The target is ribonuclease P protein component 4, from Archaea.

Target sequence: MVKVSIKTARQQTAKSRIKTLFEEAEKRQQYAKRYITLARKIAQKNNVRIPLELRRRFCKNCNAYLIPGKNCRIRTYKQKVIIRCLECHTIKRIPVKKR

Starting nanobody, numbered sequentially along the chain: QVQLQESGGGLVQAGGSLRLSCAASERIDDFYAMGWFRQGPGKEREFAAAIDWILYKTYYADSVKGRFTISRDNDKNTVYLQMNSLKPDDTAVYYCAASRDYGYDRLTKADFYDYWGQGTQVTVSS

Predicted starting complex, target first:
């Protein structure tokens, strides 16, 4: 018998639901903003953080699921990564990492 | 200088599984892409799988899709290739590769990658 707190079990369920919504957003891109919006609400309600690898996949401003070459542009400039959402034109800059 | 070291290759019967590891001498999150290529007997080096460090998306050649899974462990500075349902056609030397450049449309091209490991032999018997 695995001892799991009610809080921990709820958070594990929330993480699984978030992962599923990101998978569906990739498959059904016309509904992607709805899925991303829901995933963010689930994360907030259950006090869980969306993992970095998933946080990189959507625009925090408009909830678009980012697809390079279609609805976002990613480029490198002077060791910075710049991501531009083409749906709302928000720019995200990934900081230069220390060597 | 960046050093990549593959391990986990070997001989396995068709239908079997292997997990390849690629240990890096530098942090793997300092690259924008890492991937696996393979070269079969008498063939050119071909793309197998890659991971995009920017969006953390995974990419697979059609020939391995559904059977291979690329993953990473930043704490161990290691990228893995889990290979399931292996076929004799998967027999090859498998190379780990890394790039400090971005190019979502170039991740499948060997000339995009600047750093290469020495390779590990995978042999799948019938």
């Amino acid at each position: 018998m695995v001892k799991v707190s009610i809080k921990t079990a709820r958070q594990q369920t929330a993480k699984s639901r978030i992962k599923t919504l990101f998978e569906e957003a990739e498959k059904r891109q016309q509904y992607a903003k709805r899925y991303i919006t829901l995933a963010r609400k689930i994360a907030q309600k259950n006090n869980v953080r969306i993992p970095l690898e998933l946080r990189r996949r959507f625009c925090k401003n408009c909830n678009a699921y980012l697809i390079p070459g279609k609805n976002c542009r990613i480029r490198t400039y002077k060791q910075k990564v710049i991501i531009r959402c083409l749906e709302c034109h928000t720019i995200k800059r990934i900081p230069v990492k220390k060597r | 200088q960046v050093q990549l070291q593959e391990s986990g290759g070997g001989l396995v019967q068709a239908g079997g599984s292997l997990r390849l590891s690629c240990a890096a001498s530098e942090r793997i999150d300092d690259f924008y892409a890492m991937g696996w290529f393979r070269q079969g007997p008498g063939k050119e080096r071909e793309f197998a799988a890659a991971i995009d460090w920017i969006l953390y998306k995974t990419y697979y050649a059609d020939s391995v899709k559904g059977r291979f899974t690329i993953s990473r462990d930043n704490d161990k500075n290691t990228v893995y290739l889990q290979m399931n349902s292996l076929k004799p056609d998967d027999t090859a030397v498998y190379y780990c590769a890394a790039s400090r450049d971005y190019g979502y449309d170039r991740l499948t091209k060997a000339d995009f990658y600047d750093y290469w490991g020495q390779g590990t032999q995978v042999t799948v018997s019938s």

Every structure and binding effect described here is a computational prediction, not a measurement.

The first design, L55S+Y104T, is predicted to bind more weakly than the starting nanobody. In the starting complex, the binder's Leu55 in CDR2 lies against the target's Arg56, Pro68 and Ile74 and makes a backbone hydrogen bond to its Arg57. The binder's Tyr104 in CDR3 covers the target's Pro68 and Gly69. The variant has no reliable pose. Small polar side chains probably cover this largely nonpolar patch poorly, although the two swaps cannot be judged separately.

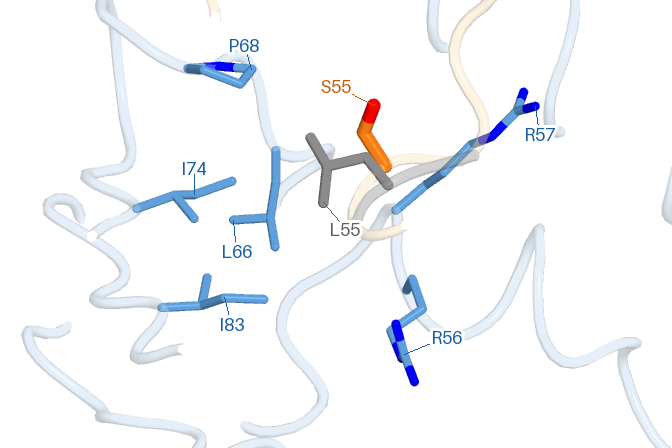
L55S (old side chain gray, new orange) is shown near the target's Arg56, Pro68 and Ile74 (blue), with the variant laid onto the earlier pose. Each close-up shows one of several predicted models, with close polar atoms joined by dashes; the text follows the consensus of the predictions, so the two can differ.

For K57Y, in CDR2, the predicted effect is positive. The binder's lysine rested only on the target's Arg57, one positive side chain against another. Tyrosine keeps that contact, reaches the target's Tyr65 and Pro68, and hydrogen-bonds to the backbone of its Leu66. A neutral ring with a hydroxyl seems better suited to this site. Elsewhere, the binder's Arg27 no longer sits near the like-charged target Lys97. This becomes the best design so far.

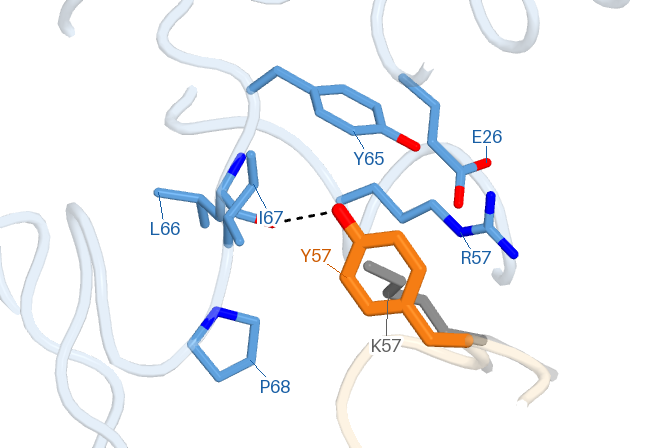
K57Y is shown with the target's Arg57, Tyr65, Leu66 and Pro68.

Y56K+Y57H is far inferior by the score to the K57Y design. The binder's Tyr56 lay against Glu53 and Arg56 in a target helix, with a backbone hydrogen bond to the target's Arg57, while its Tyr57 made the contacts just described. The variant cannot be placed with confidence. Lysine brings positive charge toward the arginines and histidine has less reach than tyrosine, so either could be responsible.

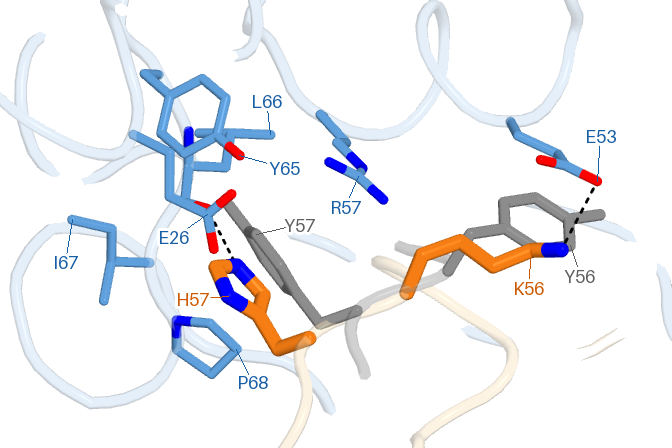
Y56K+Y57H is shown with the target's Glu53, Arg57, Tyr65 and Pro68.

With L55P alone, the nanobody is predicted to bind much more weakly, and no dependable pose emerges. In the best design so far, Leu55 touches the target's Leu66 as well as its Arg56, Pro68 and Ile74. Proline lacks leucine's reach, restricts the backbone and has no amide hydrogen, so it may disturb both the packing and the loop's hydrogen bonding.

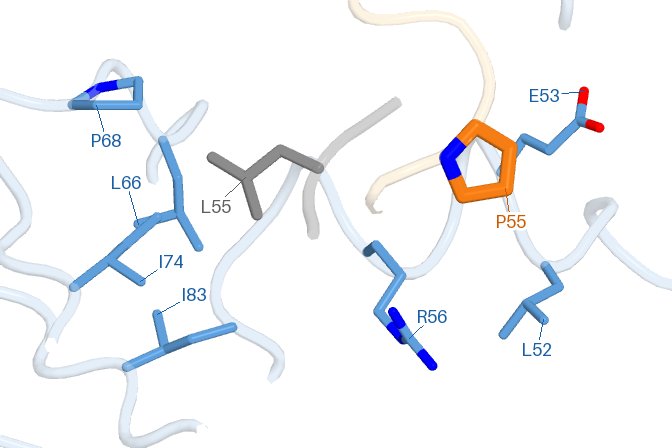
L55P, laid onto the earlier pose, is shown near the target's Arg56, Leu66, Pro68 and Ile74.

The predicted effect of I54M+Y56E is strongly negative. The binder's Ile54, also in CDR2, sat on Ile74, Val81 and Ile83 in the target's strands and made a backbone hydrogen bond to its Arg56. Methionine is longer and more flexible, while glutamate replaces the binder's Tyr56 ring with a negative charge near the target's Glu53. Either might be unfavorable, but the pose is too uncertain to tell.

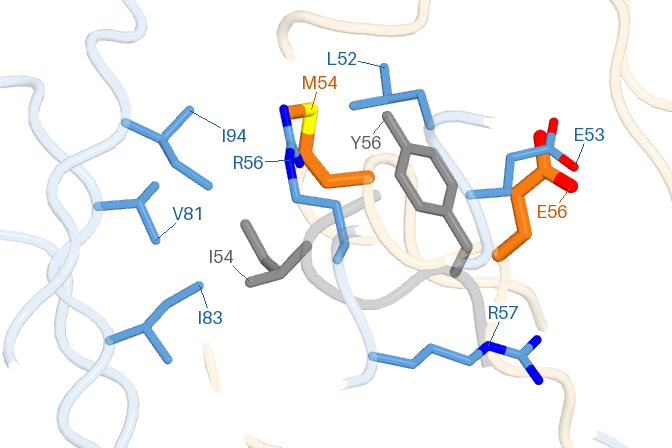
I54M+Y56E, laid onto the earlier pose, is shown near the target's Glu53, Arg56, Val81 and Ile83.

L55D is likewise predicted to bind much more weakly, again without a trustworthy pose. An acid might seem a good partner for the target's nearby arginines, but the leucine it replaces also touches the target's Leu66, Pro68 and Ile74. Burying a charge among these nonpolar residues is probably costly.

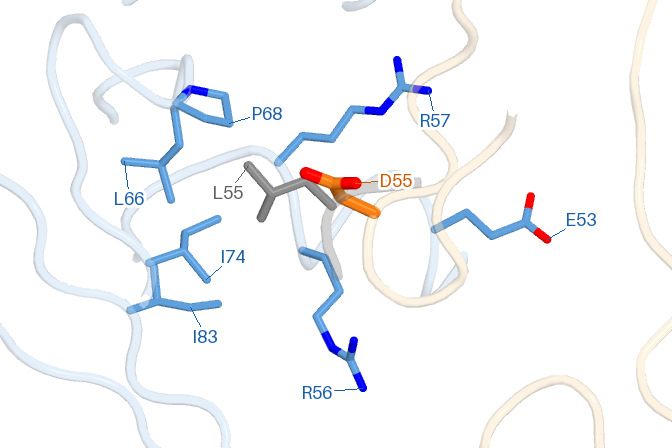
L55D, laid onto the earlier pose, is shown near the target's Arg56, Arg57, Pro68 and Ile74.

D30S+I54V is superior by the score and is carried forward. The binder's Val54 keeps the isoleucine's backbone hydrogen bond and its packing on the target's Ile74, Val81 and Ile83. In CDR1, Asp30 gives up a salt bridge with the target's Arg99, and serine only grazes the target's Val96, Lys97 and Arg99. The binder's Arg27 also returns to the vicinity of the target's Lys97. These contacts do not explain the gain, and neither swap can be credited alone.

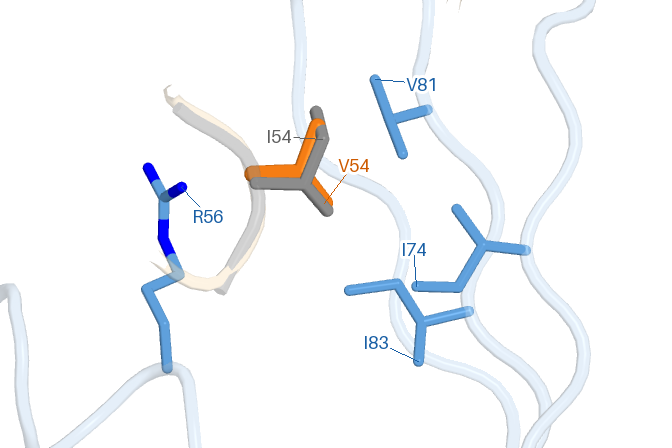
I54V is shown with the target's Arg56, Ile74, Val81 and Ile83.

Adding Y32L, in CDR1, gives a design predicted to bind much more tightly. The tyrosine touched the target's Thr76, Val81 and Val96, whereas leucine touches only Val81. Meanwhile, the binder's Leu55 regains contact with the target's Leu66. Removing the bulky ring may let CDR2 settle more closely, which would explain a gain despite less contact at the swapped position. The best design so far now carries D30S+Y32L+I54V+K57Y.

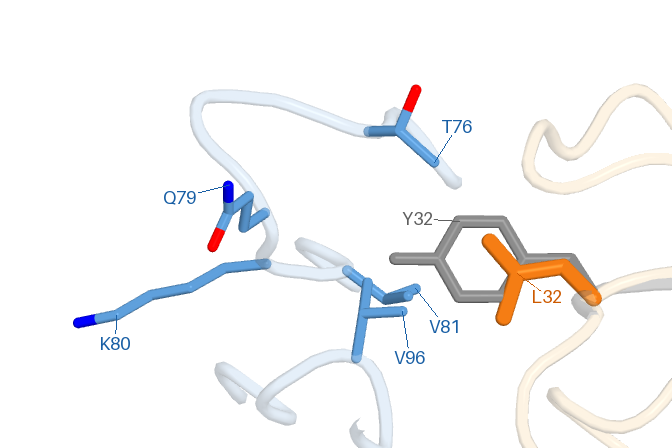
Y32L is shown with the target's Thr76, Val81 and Val96.

For L32S+L55P, the predicted effect is strongly negative, and the binding position is unresolved. The swaps remove the leucine on the target's Val81 and the leucine beside its Pro68 and Ile74. Since L55P was already very damaging alone, this design says little about serine at binder position 32.

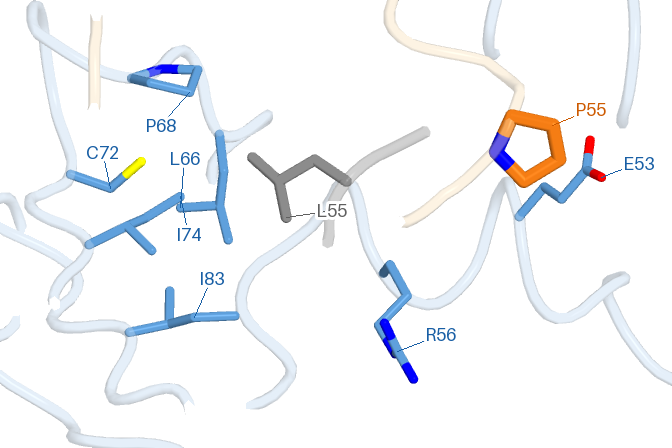
L55P, laid onto the earlier pose, is shown near the target's Leu66, Pro68 and Ile74.

L55I is far inferior by the score. Isoleucine still meets the target's Arg56, Pro68 and Ile74, keeps the backbone hydrogen bond to its Arg57 and now also rests against that residue, but it misses the target's Leu66. Two neighboring hydrogen bonds disappear: from the binder's Trp53 backbone to the target's Arg56, and from the binder's Tyr57 to the target's Leu66 backbone. Isoleucine branches closer to the backbone than leucine, so the site appears to select for shape as well as hydrophobicity.

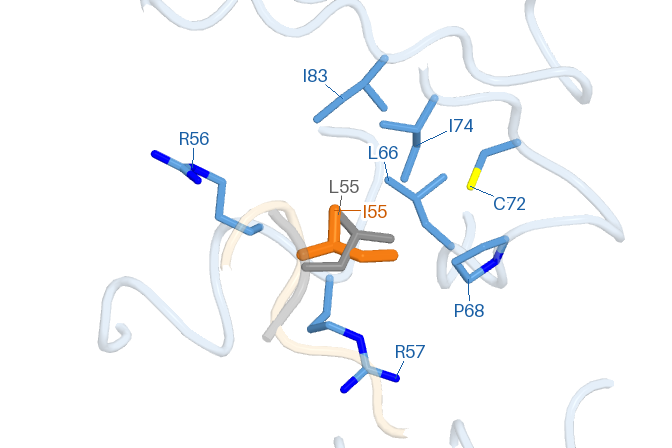
L55I is shown with the target's Arg56, Leu66, Pro68 and Ile74.

The Y56L design is predicted to bind much more weakly. The binder's tyrosine spanned the target's Leu52, Glu53 and Arg56, but leucine reaches only Glu53, although the backbone hydrogen bond to the target's Arg57 survives. A new contact between the binder's Tyr102 and the target's Pro68 does not compensate. The helix surface seems to need a broad, flat side chain.

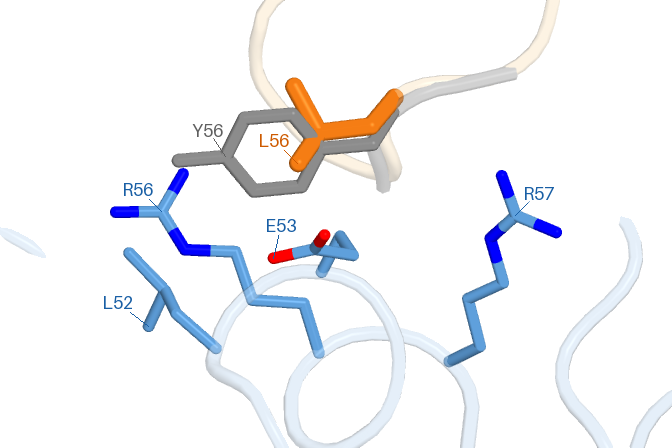
Y56L is shown with the target's Leu52, Glu53, Arg56 and Arg57.

Y56F leaves predicted binding essentially unchanged. Phenylalanine reproduces the tyrosine's contacts with the target's Leu52, Glu53 and Arg56, along with the backbone hydrogen bond. Together with the leucine result, this suggests that the ring matters and the hydroxyl is dispensable. The best design so far retains Tyr56.

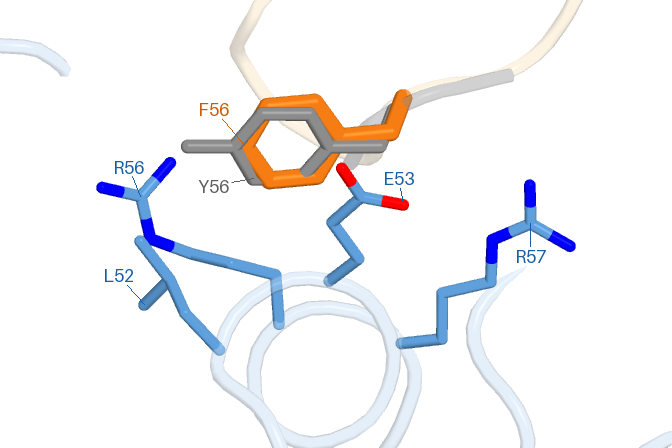
Y56F is shown with the target's Leu52, Glu53, Arg56 and Arg57.

The pair L32I+R100Y has a negative predicted effect. At binder position 32, isoleucine touches the target's Val96 instead of its Val81. In CDR3, the binder's Arg100 lay against the target's Arg99 despite their like charges, while tyrosine merely brushes the target's Thr76. Any relief from repulsion may be outweighed by lost packing, but the share of each swap is unknown.

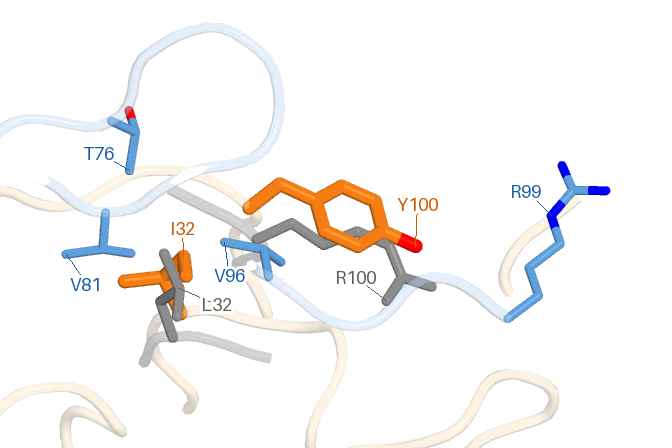
L32I+R100Y is shown with the target's Thr76, Val81, Val96 and Arg99.

Y56F+K109R is about level by the score and is not kept. Phenylalanine again preserves the contacts along the target helix, and neither lysine nor arginine at position 109 in CDR3 touches the target consistently. A salt bridge appears between the binder's Glu26 and the target's Arg99, without evident benefit.

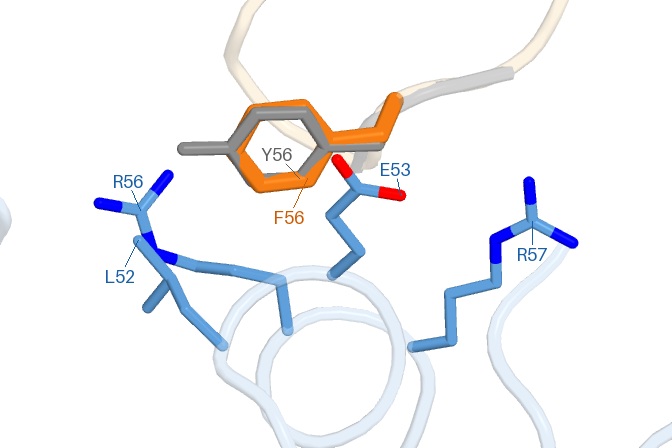
Y56F is shown beside the target's Leu52, Glu53 and Arg56.

With L55I+R100Y, the binder is predicted to bind more weakly. Ile55 again misses the target's Leu66. The binder's Tyr100 now rests on the target's Arg99 without a like charge, while the binder's Glu26 loses contact with that arginine. The drop is smaller than for L55I alone, so tyrosine may offset some of the harm, but R100Y is not tested by itself.

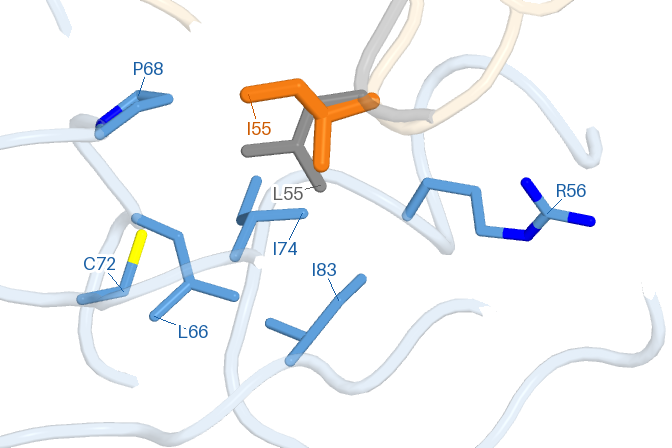
L55I is shown beside the target's Arg56, Leu66, Pro68 and Ile74.

Y104I makes no appreciable difference to predicted binding and is not adopted. Isoleucine stays on the target's Pro68 while losing the tyrosine's contact with its Gly69. Nonpolar cover of the proline may be all that this CDR3 position needs to supply.

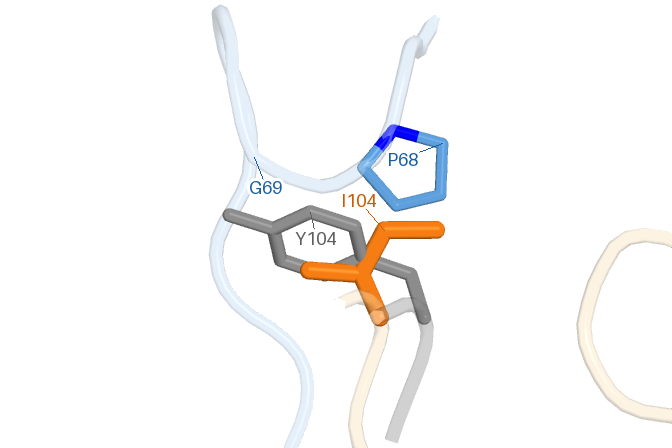
Y104I is shown with the target's Pro68 and Gly69.

The best design overall is D30S+Y32L+I54V+K57Y, which has a confidently modelled interface and is predicted to bind much more tightly than the starting nanobody.

Final sequence: QVQLQESGGGLVQAGGSLRLSCAASERIDSFLAMGWFRQGPGKEREFAAAIDWVLYYTYYADSVKGRFTISRDNDKNTVYLQMNSLKPDDTAVYYCAASRDYGYDRLTKADFYDYWGQGTQVTVSS

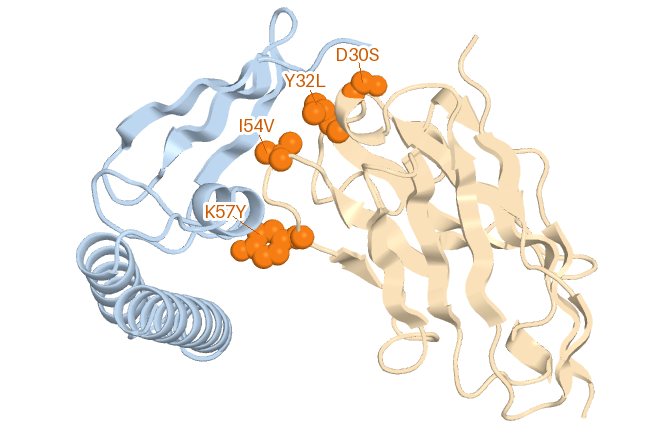
The whole final complex is shown with the target in pale blue, the binder in pale orange and the side chains that differ from the start as orange spheres.

Against this target, the predictions favor an interface built around CDR2, with backbone hydrogen bonds to the target's Arg56 and Arg57. Binder position 54 suits a compact, branched side chain such as valine on the target's Ile74, Val81 and Ile83. Position 55 calls specifically for leucine, against the target's Leu66, Pro68 and Ile74. Position 56 needs an aromatic ring, tyrosine or phenylalanine, along the target helix, and position 57 favors a tyrosine that reaches the target's Leu66 backbone.

Outside CDR2, the predictions prefer leucine to tyrosine at binder position 32, beside the target's Val81, and accept tyrosine or isoleucine at position 104, over its Pro68. They argue against proline, aspartate and even isoleucine at position 55, and against losing the ring at position 56. Charge pairing with the target's Arg99 appears to count for less than a close fit in CDR2.